User: The target is the bacterial PhnB protein: MVDPIPPGQHSLTAYLAVEDARSAIRFYVDAFGAVELYVGESPSGRIDHAELRIGDSSLVLVEPSEGNPLLPAAQPGTSVGLRLYLADVDAVHAEAVRLGARAFSPVKDLFYGDRSGTIVDPFGHVWILCTRTENLTLEEIQERARKLYGG

The starting design is a 91-residue minibinder: GRVIREFRRRFKRAARRFVRIIERVKDKELLYAFLDQFDMAHEQFKQLLRRLREAEAAGDERAERRTERRLERFFEDLEEMLDAREEEVKR

Computed backbone of the complex, before any changes:
């Protein structure tokens, strides 16, 4: 019996187009602790395909090629944001910025129990970086929202 | 000045309405989805308001008017979102 969703695969995997996949691999390894699983080169020496592991998830990188609908992130923005849960959002956000990312927002505590900050990486892709810091009940979140916004 | 204070008051009213809506949410995963959506709106509002303050400080009347129009469109979208969320919790 074939398993239509193979064990060890996820139902969704992000594919990101980047102009310079070698530099992107280095950035994601150094900033996000990504693990390089596979790097495929074309005969021309371009990277056709690279697969990285970040935490429990996969990320695929491709360089632009003829006929491929995946394009590098456009400035001033892109149509996709990637949320990444991490053990230490402060360390990762700071390291990403040191390595050339732009901080779109600083790391801050959100009232519903996440600590979060958003970066734009050097290749234009948007990462919403998060650490869950509190496991709040529905009622606790509702109470905090009332205090913050309610009259 | 006065225009910025009016937009802040309008956002505060929207936030109070949002609180009333989420008071009715019974599903924690739905609550997180609503919270994420509203947080994104709040960040967008802060960005637009910062741009308006910068344009006022620079005396750049074209940028002021452009940013005010963006804020009006932002509130139209926010109010439509709140309408939709309110209908969802009524069902």

Where do they meet?

Expert: Two binder helices lie against the target's helix from L138 to Y149, its F111/Y112 loop, and strands carrying R83, F104 and K108. Structures and outcomes here are all computed, not measured, with each effect coming from a comparison of predicted interfaces.

User: Round one mutates the binder with A15->F + H42->W + E43->G. What happens?

Expert: The design is less likely to bind, by the model, so the start remains the baseline. F15 in the first helix and W42 in the second add no partners beyond the target's Y149, while G43 gives up a salt bridge to its K108. Glycine may also destabilize the helix.

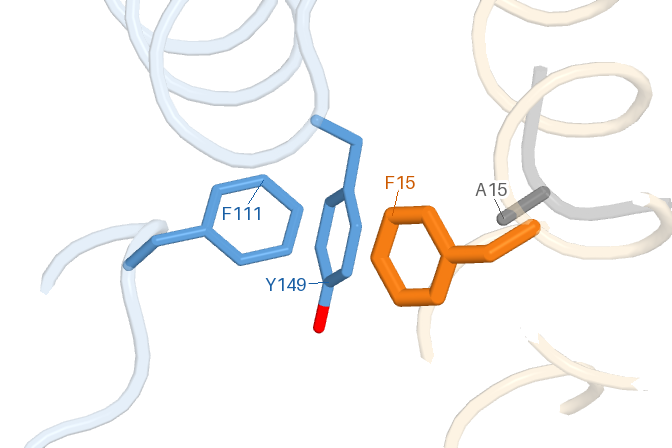
A15->F beside F111 and Y149, with the old side chain gray, the new one orange and target residues blue. These views use one predicted model apiece and draw its polar contacts as dashes; a bond that most other predictions lack is treated as absent in the text.

User: What about D36->F + M40->R + Q47->H, in the second helix?

Expert: Predicted binding becomes more likely, making this the baseline. F36 trades a salt bridge with the target's R83 for packing against R83 and Y112. Where M40 had no stable partner, R40 reaches the target's T118 and I128, while H47 keeps the contact with F104. The binder's E43 switches from K108 to hydrogen bonds with S105 and T118. Broader coverage of the strands may explain the gain.

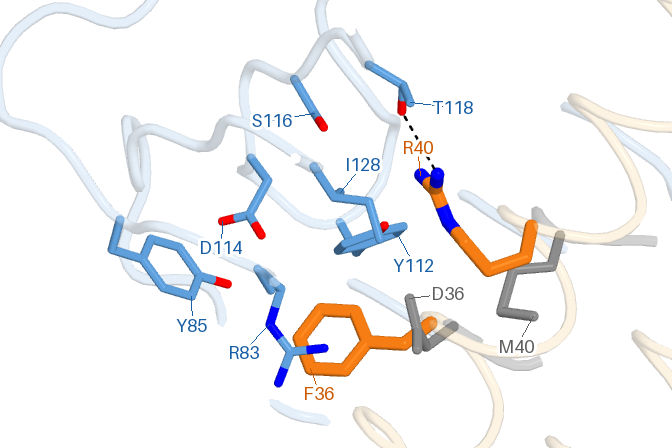
D36->F and M40->R among target residues including R83, Y112, T118 and I128.

User: And L31->S + D39->A + E43->Q, along the same helix?

Expert: The model rates this less likely to bind, and the baseline stands. A39 makes firmer contact with the target's Y112, but S31 largely abandons its hydrophobic L138/I141 patch. Both Q43 and the binder's R40 lose hydrogen bonds to T118.

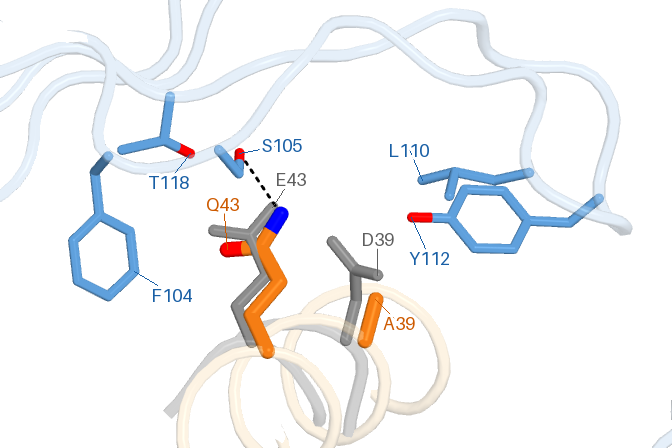
E43->Q and D39->A near the target's S105, Y112 and T118.

User: How does E23->D + K28->L fare?

Expert: It is more likely to bind, by the model, and becomes the baseline. D23, in the first helix, preserves the salt bridge to the target's R146. Early in the second helix, L28 replaces lysine's hydrogen bond to the target's L136 backbone with packing against L138. That nonpolar pairing could be the benefit, though it isn't tested alone.

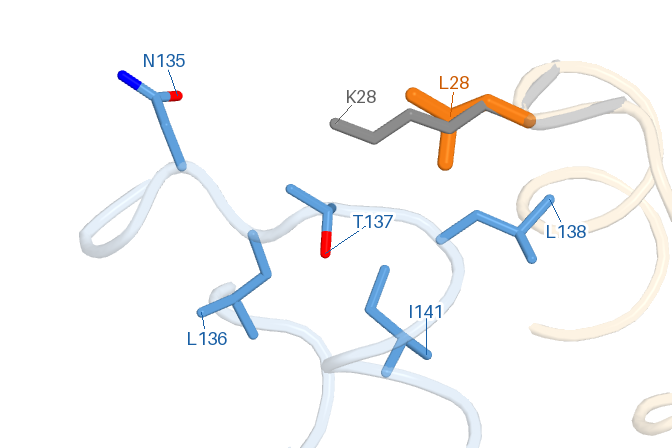
K28->L beside the target's L136, L138 and I141.

User: What does V19->F + F36->D do?

Expert: Binding is far less likely in the prediction, so neither is kept. In the first helix, F19 holds on to the target's A145 and Y149 but swaps R146 for F111. D36 recovers the salt bridge to R83 and loses Y112. Either crowding at 19 or the missing ring at 36 could be responsible.

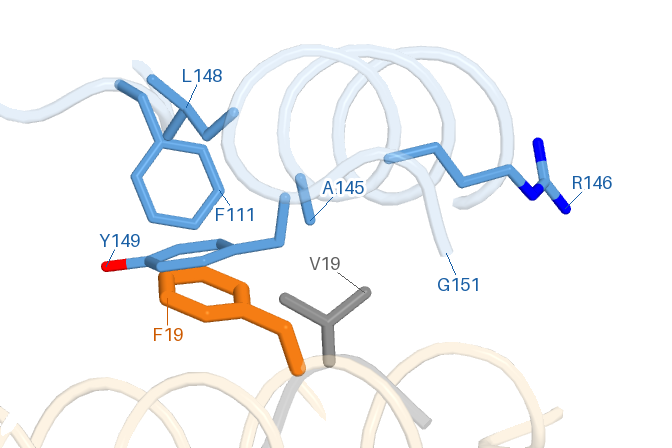
V19->F near the target's F111, A145, R146 and Y149.

User: What about L35->A alone?

Expert: The model finds it more likely to bind, and it joins the baseline. This second-helix alanine still touches the target's F111 and Y112, though no longer I141. The binder's F18 now meets F111, and its Y32 hydrogen-bonds to the target's R132. A smaller side chain may let the helices settle better around the aromatic loop.

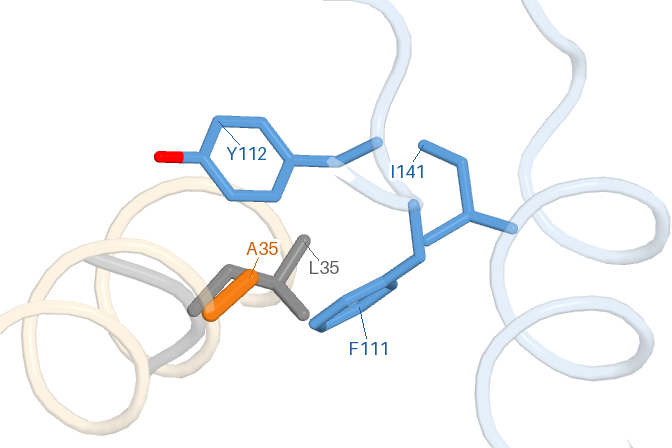
L35->A facing the target's F111, Y112 and I141.

User: And D39->E, one helical turn along?

Expert: This is more likely to bind, by the model, and is carried forward. Aspartate lay against only the target's L110, whereas glutamate also contacts F111 and Y112 and hydrogen-bonds to Y149. One extra methylene apparently supplies the reach to link the target's loop and helix.

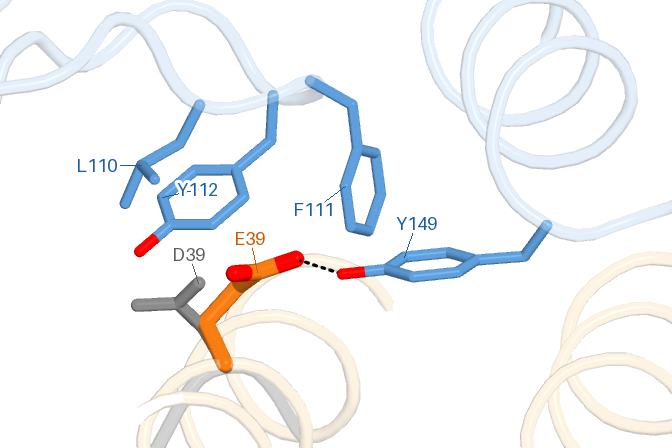
D39->E among the target's L110, F111, Y112 and Y149.

User: What comes of A15->V + E43->D?

Expert: The modelled chance of binding falls sharply, and both are dropped. V15 touches the target's Y149, as alanine did. The shorter D43 keeps S105 and gains F104 and a salt bridge to K108, but loses T118. The binder's F38 also leaves Y149, so the pair may disturb the wider fit.

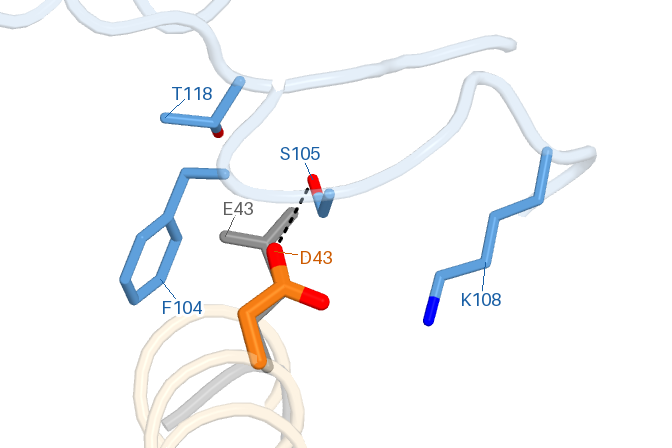
E43->D near the target's F104, S105, K108 and T118.

User: How about A15->P + L28->F?

Expert: By the model, this is far less likely to bind, leaving the baseline unchanged. P15 still meets the target's Y149, and F28 adds I141 to leucine's contact with L138, but the binder's Y32 loses I141. Proline lacks the backbone NH a helix needs, so distortion is plausible, as is crowding by the ring.

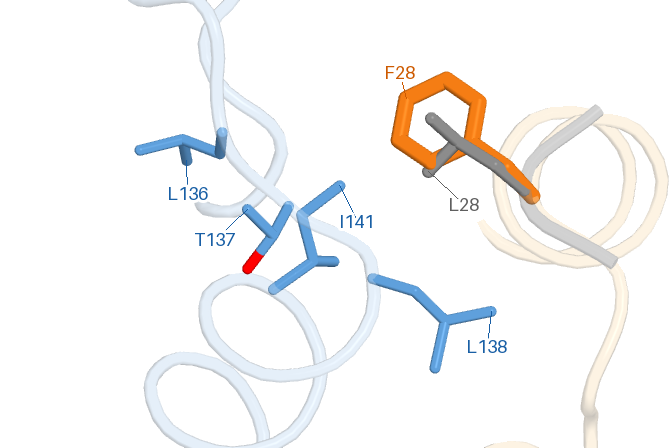
L28->F beside the target's L138 and I141.

User: What does A35->I give?

Expert: Predicted binding is much less likely, so alanine stays. Isoleucine touches the same target residues, F111 and Y112, but the binder's F18, Y32 and F36 lose contact with F111, R132 and I128 respectively. Since alanine also beats leucine, space here seems tight.

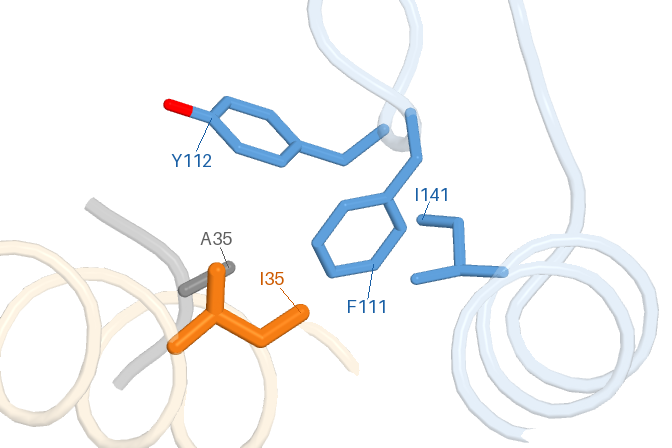
A35->I against the target's F111 and Y112.

User: And D23->N + E39->R?

Expert: The pair is far less likely to bind, by the model, and is discarded. Neutral N23 has a hydrogen bond in place of the salt bridge to the target's R146. R39 keeps L110 and bonds to S116, but leaves F111, Y112 and Y149. Both acids go at once, so their shares can't be separated.

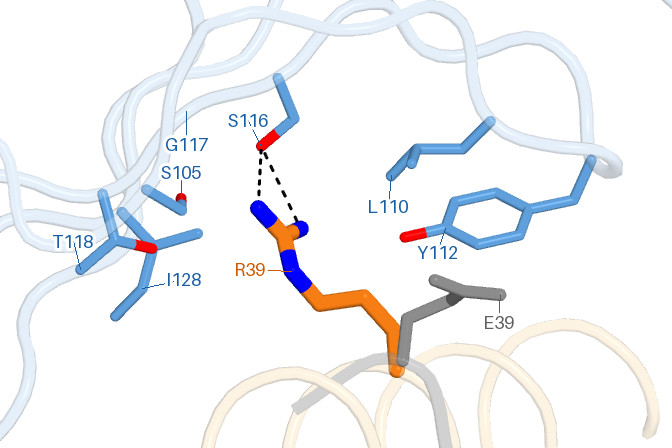
E39->R near the target's L110, Y112 and S116.

User: What happens with F18->I, in the first helix?

Expert: The model makes binding less likely, and phenylalanine remains. Its ring rests against the target's F111, whereas isoleucine finds no lasting partner. The binder's E39 also loses F111 and Y112, suggesting that the ring supports this whole cluster.

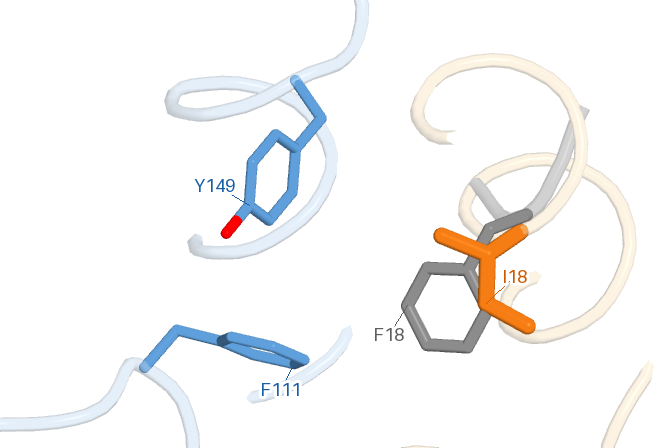
F18->I near the target's F111 and Y149.

User: What about L31->N + R40->K?

Expert: This is far less likely to bind in the model, so the baseline holds. Polar N31 retains the target's L138 but loses I141, and K40 exchanges packing against I128 for a hydrogen bond to T118. Both give up nonpolar contact, a plausible cause.

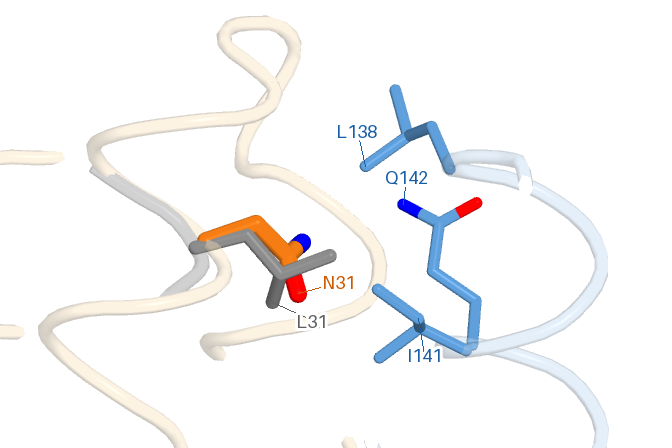
L31->N beside the target's L138, I141 and Q142.

User: And K46->M, in the second helix?

Expert: It is about as likely to bind, by the model, and isn't adopted. Methionine removes a positive charge near the target's K108 but forms no stable contact. That repulsion seems to cost little.

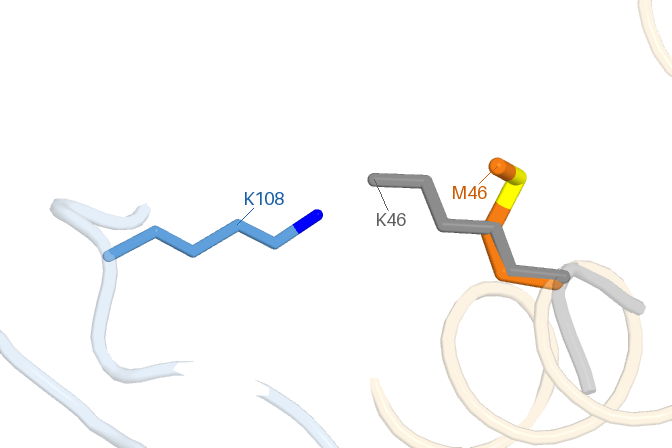
K46->M near the target's K108.

User: How does R50->W do, a turn further on?

Expert: The predicted chance of binding is essentially unchanged, and R50 stays. Arginine only grazes the target's F104, and tryptophan finds no consistent partner, so this position probably lies at the interface's edge.

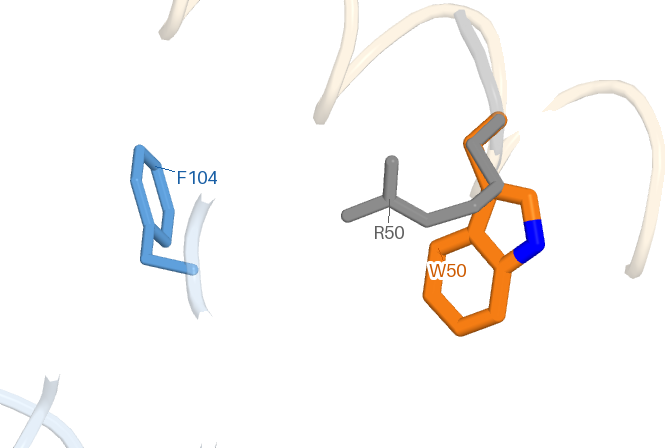
R50->W near the target's F104.

User: Which design is best overall?

Expert: The one carrying E23->D + K28->L + L35->A + D36->F + D39->E + M40->R + Q47->H. By the model, it is far more likely to bind than the start, with a confidently predicted interface.

Its sequence is: GRVIREFRRRFKRAARRFVRIIDRVKDLELLYAFAFQFERAHEQFKHLLRRLREAEAAGDERAERRTERRLERFFEDLEEMLDAREEEVKR

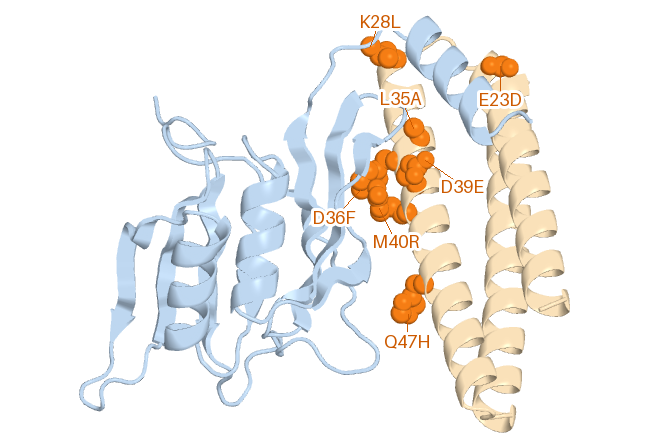
The final complex, with the target pale blue, the binder pale orange and the mutated side chains as orange spheres.

User: What does this target want from a binder?

Expert: The predictions favor a close fit around the target's F111/Y112 loop. Single mutations support an aromatic ring at binder position 18, a small alanine at 35, and a glutamate at 39 that reaches the target's Y149.

Combined mutations give less certain guidance. They favor leucines at 28 and 31 against the target's L138/I141 patch, an acid at 23 for R146, phenylalanine at 36 and arginine at 40 over I128, and glutamate at 43 for S105 and T118. Compact A15 and V19 appear to suit the surface around Y149.

The predictions argue against bulk at 35 and, more tentatively, polar residues at 31, a positive charge at 39, and proline or glycine within the helices.